Side-chain changes in a minibinder against an Oceanospirillales DUF3168 protein

A phenylalanine lies among small nonpolar side chains and aspartates on the strands of the target, a DUF3168 domain-containing protein from Oceanospirillales. Two loops, one of them strongly acidic, complete the site addressed by a helical minibinder of 71 residues. All structures and outcomes described here are computed, and none has been confirmed by experiment.

Target sequence: MDEPIPESRILAALIARLESVCSNVKTGYPATGLEDDIDVPAILVQLESLTELNRSGHRGLYQLQFLISLAVRTSEASTESLLQLSHEIRQELAPGTRLCPASRKHQLTETQFDIAPAHGRLSFADIGLQVDTVLSP

Starting binder sequence: MSLKDIPPTERKEAVEIGQYVQGYERAEARGEADPSKPNQYLMSRHVLKNDLAKFGLTVEEFEALMDRELN

The predicted pose of the binder on its target:
Amino acid sequence: MDEPIPESRILAALIARLESVCSNVKTGYPATGLEDDIDVPAILVQLESLTELNRSGHRGLYQLQFLISLAVRTSEASTESLLQLSHEIRQELAPGTRLCPASRKHQLTETQFDIAPAHGRLSFADIGLQVDTVLSP
Amino acid sequence: MSLKDIPPTERKEAVEIGQYVQGYERAEARGEADPSKPNQYLMSRHVLKNDLAKFGLTVEEFEALMDRELN
């Protein structure tokens, strides 16, 4: 196969955009885990689902659902740090430009914050991203 | 090796994240883990692994130390 599938090209473009906010971007699925040690702040990208939205003939409009998890070490500044970094992610992923030629529109969904109660633990911002693409079965 | 061999500040931080990691793993083994936050567990476990590497400890060894010395 000479060219990566559209889903892979979209993931690569997403990673490249996130790397402009935080150089420590990893991908991982629960079954494979992370292969390298990880320091924070860090971003973990996971593809959660691929859903067919519509079909016309032999092609369909599909939606990729990504989860972008931003982690920092918990401190008294954690809320501000997560707000600042998540703001920068939202700016990088603003609608109006495609992630790559293989994608159509994308949309940020809910951002959920989890601030740990203890110094030393991690605190998180979990950001949802939907990306539309056209795929052939 | 003992928990007391880890410097106090680093020991406290490792125990906090380690108790979260161990708690998640135990809940998952009982079928009681909340599946909505797998990235938080995964990232926390990897950060713990990195924190412990300078002391020559694996996550599993550290969990055993916590069981023995904090119970």

The binder's second helix supplies most of the starting interface. Its N39, Q40 and M43 lie on the target strands around F124, while its H46, K49 and N50 follow the acidic loop. The first helix meets the other target loop at A118, G120 and R121. Each mutant is made from and compared with the incumbent, the best design so far, and every change refers to a binder residue.

Q40->H greatly improves the modelled interface. The glutamine, in the second helix, rests against target F124 and hydrogen bonds to D126. Histidine keeps both interactions and adds a hydrogen bond to target D114, which suggests that a compact polar ring suits this spot beside two carboxylates and an aromatic side chain. The mutant becomes the incumbent.

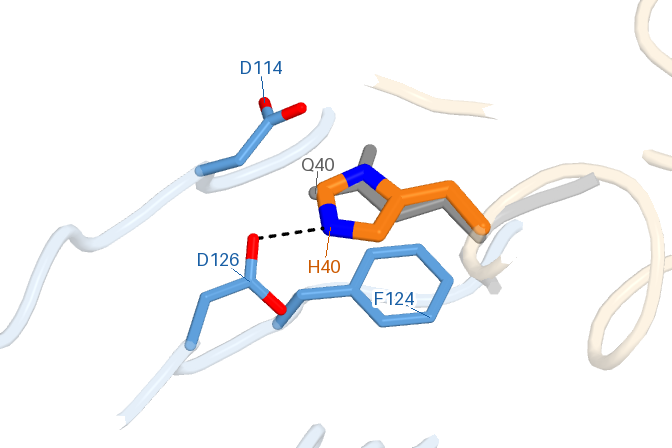
Q40->H beside target D114, F124 and D126, with the old side chain in gray, the new one in orange and target residues in blue. In every panel, a dashed line is a polar contact in that particular model; the text goes by what most predictions agree on, which may be fewer bonds.

With K49->P, predicted binding is sharply reduced. The incumbent's lysine hydrogen bonds to the backbone of target E35, whereas the mutant cannot be placed reliably. Proline cannot donate that bond and probably also distorts the second helix.

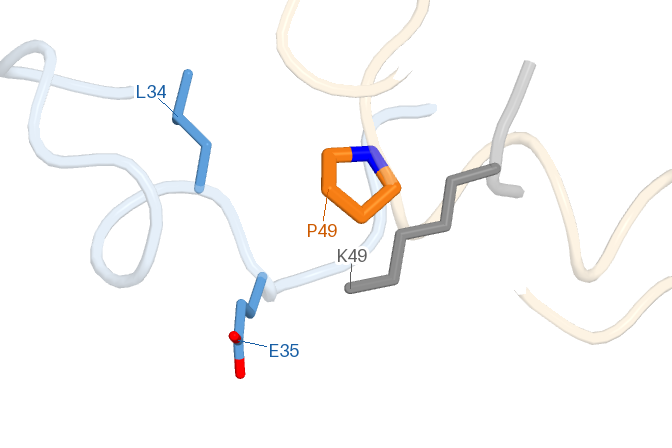
K49->P, with the mutant laid onto the incumbent's pose near target L34 and E35.

Y20->F leaves predicted binding essentially unchanged. Either ring in the first helix lies against target R121, so the hydroxyl appears dispensable. Elsewhere, binder M43 gains contact with target S69, and binder N50 loses its hydrogen bond to target D39. The incumbent keeps tyrosine.

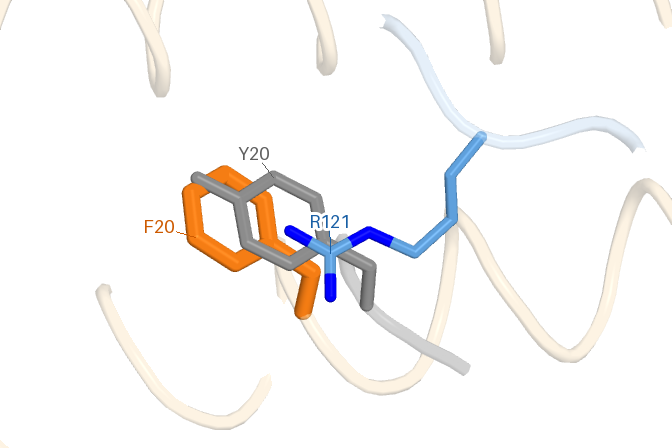
Y20->F next to target R121.

The modelled interface improves with P38->R, and the change is carried forward. Neither residue contacts the target steadily, although binder N50 gains a hydrogen bond to the backbone of target I38. Direct contacts do not explain the gain. Removing a proline from the second helix or adding positive charge near an acidic surface may contribute.

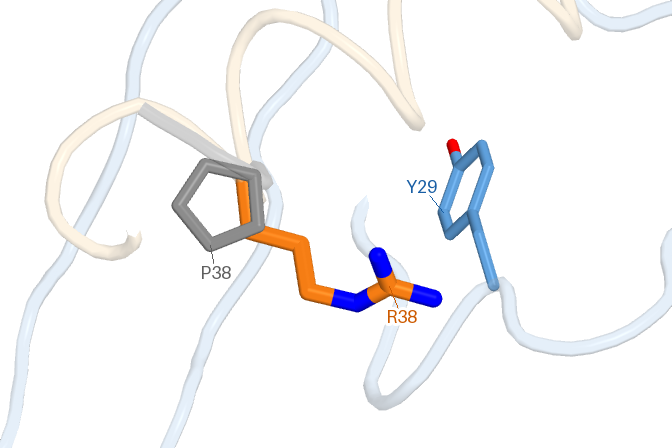
P38->R with target Y29.

N50->I makes the modelled interface deteriorate markedly. The asparagine, late in the second helix, hydrogen bonds to target D39 and the backbone of I38, while isoleucine only grazes target D37, I38 and D39. This acidic loop seems to call for a polar partner, and N50 stays.

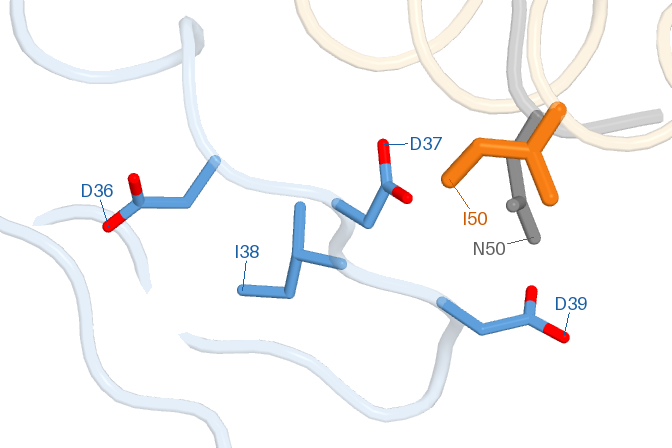
N50->I alongside target D36, D37, I38 and D39.

Predicted binding is greatly reduced by H40->Y. Histidine sits against target D114, F124 and D126, hydrogen bonding to the last. The mutant adopts a different pose, with tyrosine against target P30 and I38, possibly because the larger ring does not fit the histidine's site.

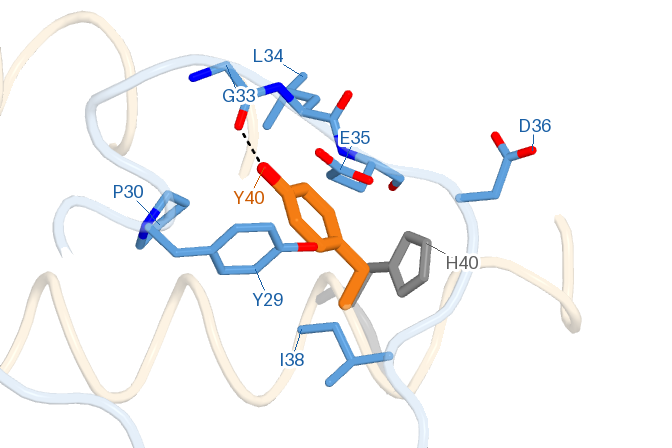
H40->Y, with the old binder laid onto the new pose near target Y29, P30, L34 and I38.

E16->V also causes a large deterioration of the modelled interface. The glutamate in the first helix touches target A118, and valine touches R121 instead. This shift hardly accounts for the size of the loss, though the missing charge or valine's lower helix propensity could matter.

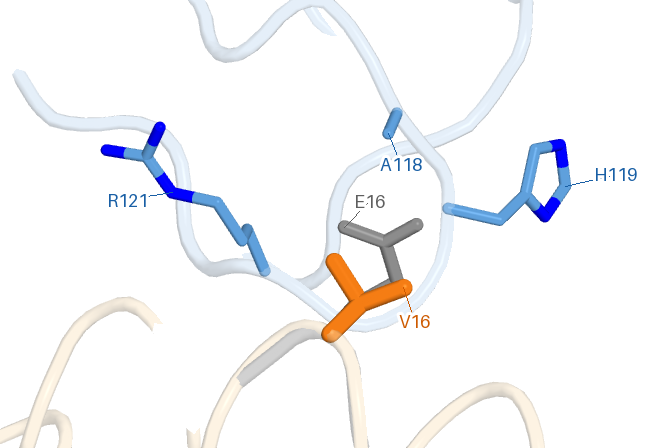
E16->V near target A118, H119 and R121.

After L42->F, predicted binding is about the same. Leucine in the second helix contacts target Y29, and phenylalanine reaches P30 as well. The loop appears to accommodate the extra bulk without rewarding it, and leucine is retained.

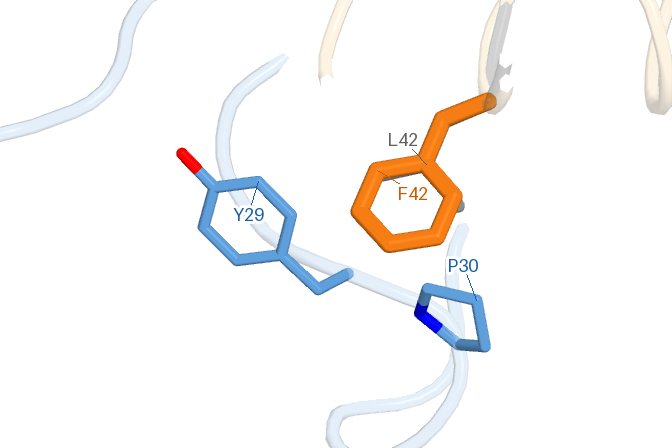
L42->F beside target Y29 and P30.

L65->M has no appreciable effect on predicted binding and is not kept. The position lies in the third helix, where neither side chain makes lasting contact with the target, consistent with a neutral exchange of similar nonpolar residues.

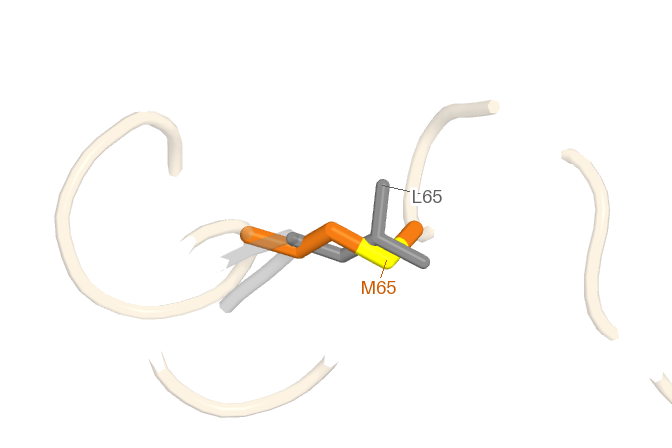
L65->M, with no target residue close enough to be drawn.

The modelled interface deteriorates severely with M43->F. Methionine reaches from the second helix into a nonpolar patch of target A42, I43, L44, A71 and F124. Phenylalanine loses target I43 and F124 and meets the loop residues I38 and V40. A rigid ring probably cannot follow the surface as the flexible methionine does.

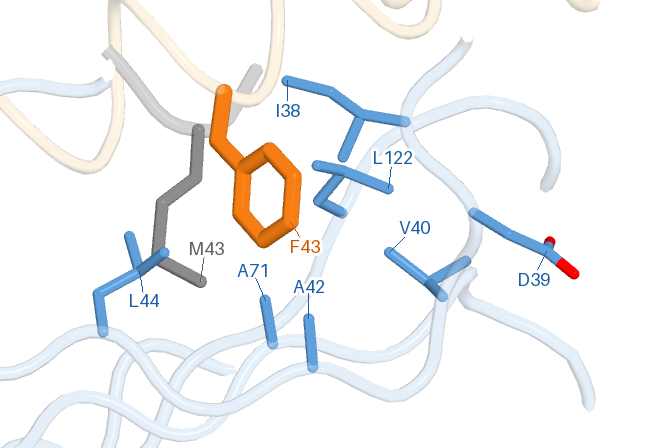
M43->F among target I38, V40, A42, L44 and A71.

For H40->M, predicted binding is strongly reduced. Methionine still lies against target D114 and F124 but loses the contact and hydrogen bond with D126. Nonpolar bulk alone therefore seems insufficient between the aspartates.

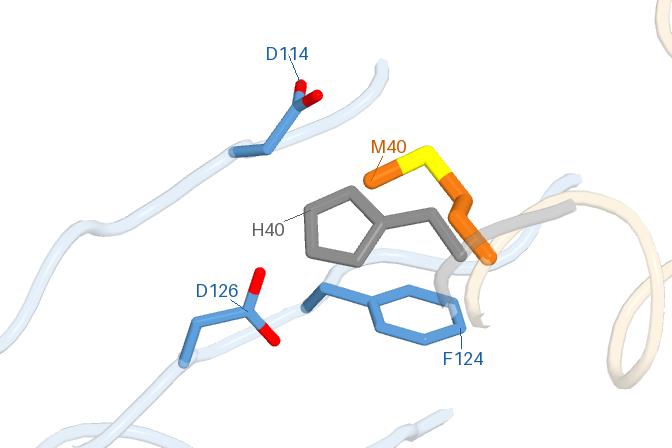
H40->M with target D114, F124 and D126.

E16->R reduces predicted binding by a wide margin. Arginine preserves the contact with target A118 and adds H119, so the contacts offer no explanation. Both valine and arginine remove a negative charge near the loop bearing target R121, which may be their shared defect, although the glutamate forms no modelled salt bridge.

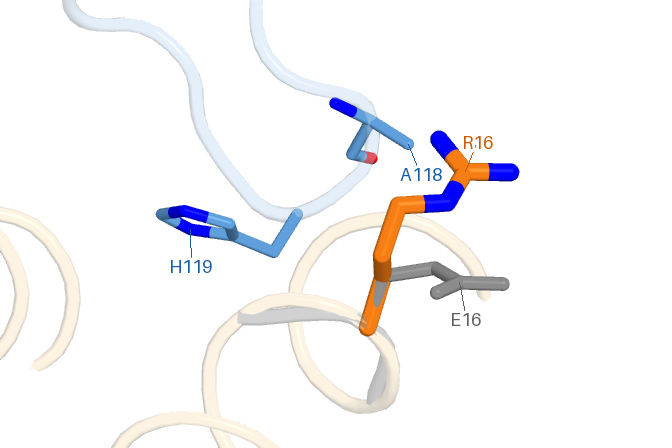
E16->R, with the old binder laid onto the new pose near target A118 and H119.

Predicted binding is improved by N39->H. Asparagine in the second helix contacts target L44 and hydrogen bonds to S69. Histidine keeps that bond, adds one to target D126, and lies against Q46 and L67 in place of L44. Its two ring nitrogens plausibly let it bridge the serine and the aspartate. The incumbent now carries P38->R + N39->H + Q40->H.

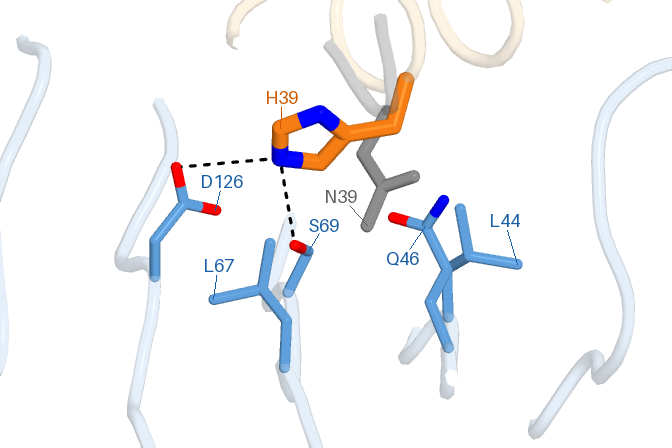
N39->H among target L44, Q46, L67, S69 and D126.

The reversion H40->Q makes the modelled interface deteriorate steeply. Histidine's contacts with target D114, F124 and D126 give way to an uncertain placement of the binder. The result agrees with the earlier comparison of these residues and suggests that binder R38 and H39 cannot stand in for H40.

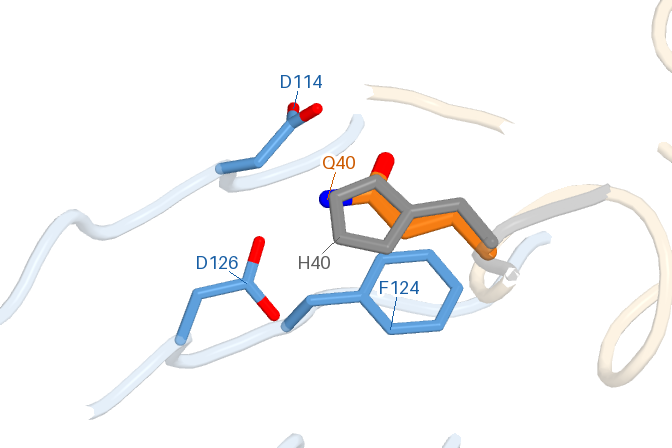
H40->Q, with the mutant laid onto the incumbent's pose near target D114, F124 and D126.

With H39->M, predicted binding is reduced. Methionine touches target Y29, L44 and Q46 but lacks histidine's hydrogen bonds to S69 and D126. New hydrogen bonds from binder H40 to target D114 and from binder H46 to the backbone of target I38 apparently fail to compensate.

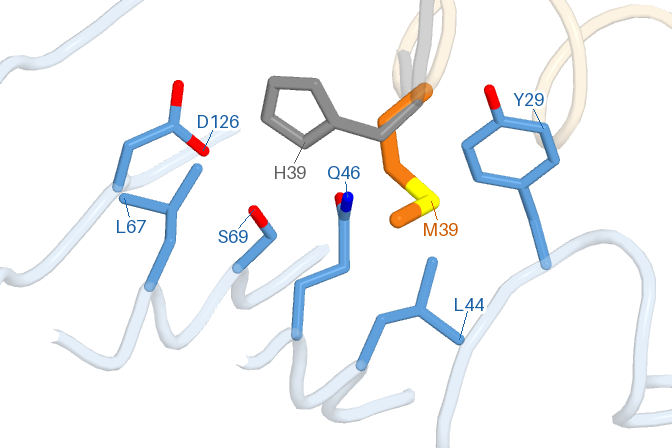
H39->M near target Y29, L44, Q46, S69 and D126.

E13->N leaves the modelled interface much as it was. Both side chains in the first helix rest on target G120, a contact that seems indifferent to their charge. The glutamate remains.

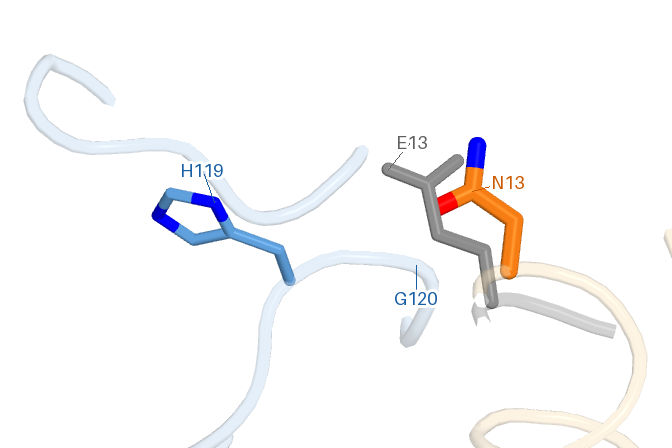
E13->N beside target H119 and G120.

Predicted binding is heavily reduced by M43->R. Methionine covers target A42, L44, A71 and F124, whereas the mutant has no dependable docked arrangement. The likely cost is placing a bulky charged group on a nonpolar patch that already disfavors phenylalanine.

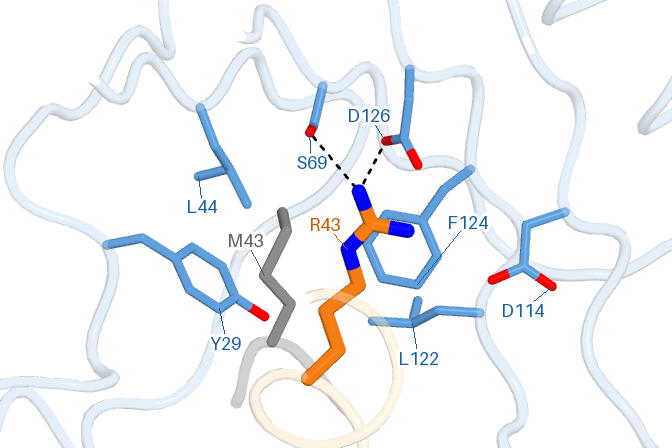
M43->R with target L44, S69, D114, L122, F124 and D126.

The modelled interface deteriorates with H39->A. Alanine only brushes target L44, Q46 and S69 and loses the hydrogen bonds to S69 and D126, although binder H40 gains one to target D114. Since asparagine, methionine and alanine all trail histidine, its advantage plausibly comes from bonding to both partners.

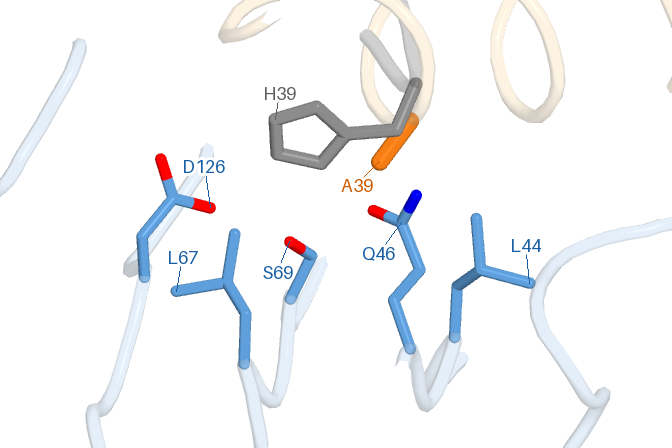
H39->A near target L44, Q46, L67, S69 and D126.

The best design overall is P38->R + N39->H + Q40->H. Its predicted binding is greatly improved over the start, and its interface is modelled with confidence.

Final binder sequence: MSLKDIPPTERKEAVEIGQYVQGYERAEARGEADPSKRHHYLMSRHVLKNDLAKFGLTVEEFEALMDRELN

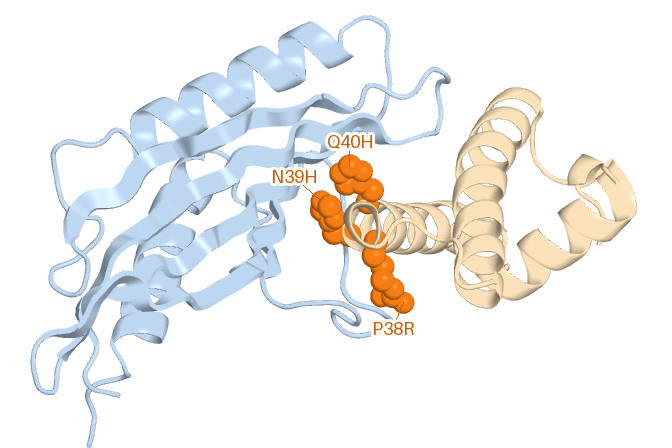
The whole final complex, with the target in pale blue, the binder in pale orange and the side chains of P38->R + N39->H + Q40->H as orange spheres.

The predictions favor a binder whose second helix carries the interface through positions 39, 40, 43 and 50. Histidine is preferred at both 39 and 40, where the rings share target D126, with the first also bonding to S69 and the second lying against D114 and F124. Position 43 is best served by flexible, nonpolar methionine, and position 50 by asparagine that hydrogen bonds to the acidic loop. Glutamate at 16 and arginine rather than proline at 38 are also favored, for less certain reasons. Salt bridges from binder K37 and D51 to target D114 and R73, respectively, appear in both the starting and final models but are untested.

The changes tried at binder positions 13, 20, 42 and 65 make little predicted difference. The predictions argue against proline at 49, isoleucine at 50, phenylalanine or arginine at 43, valine or arginine at 16, and every tested replacement of H39 or H40.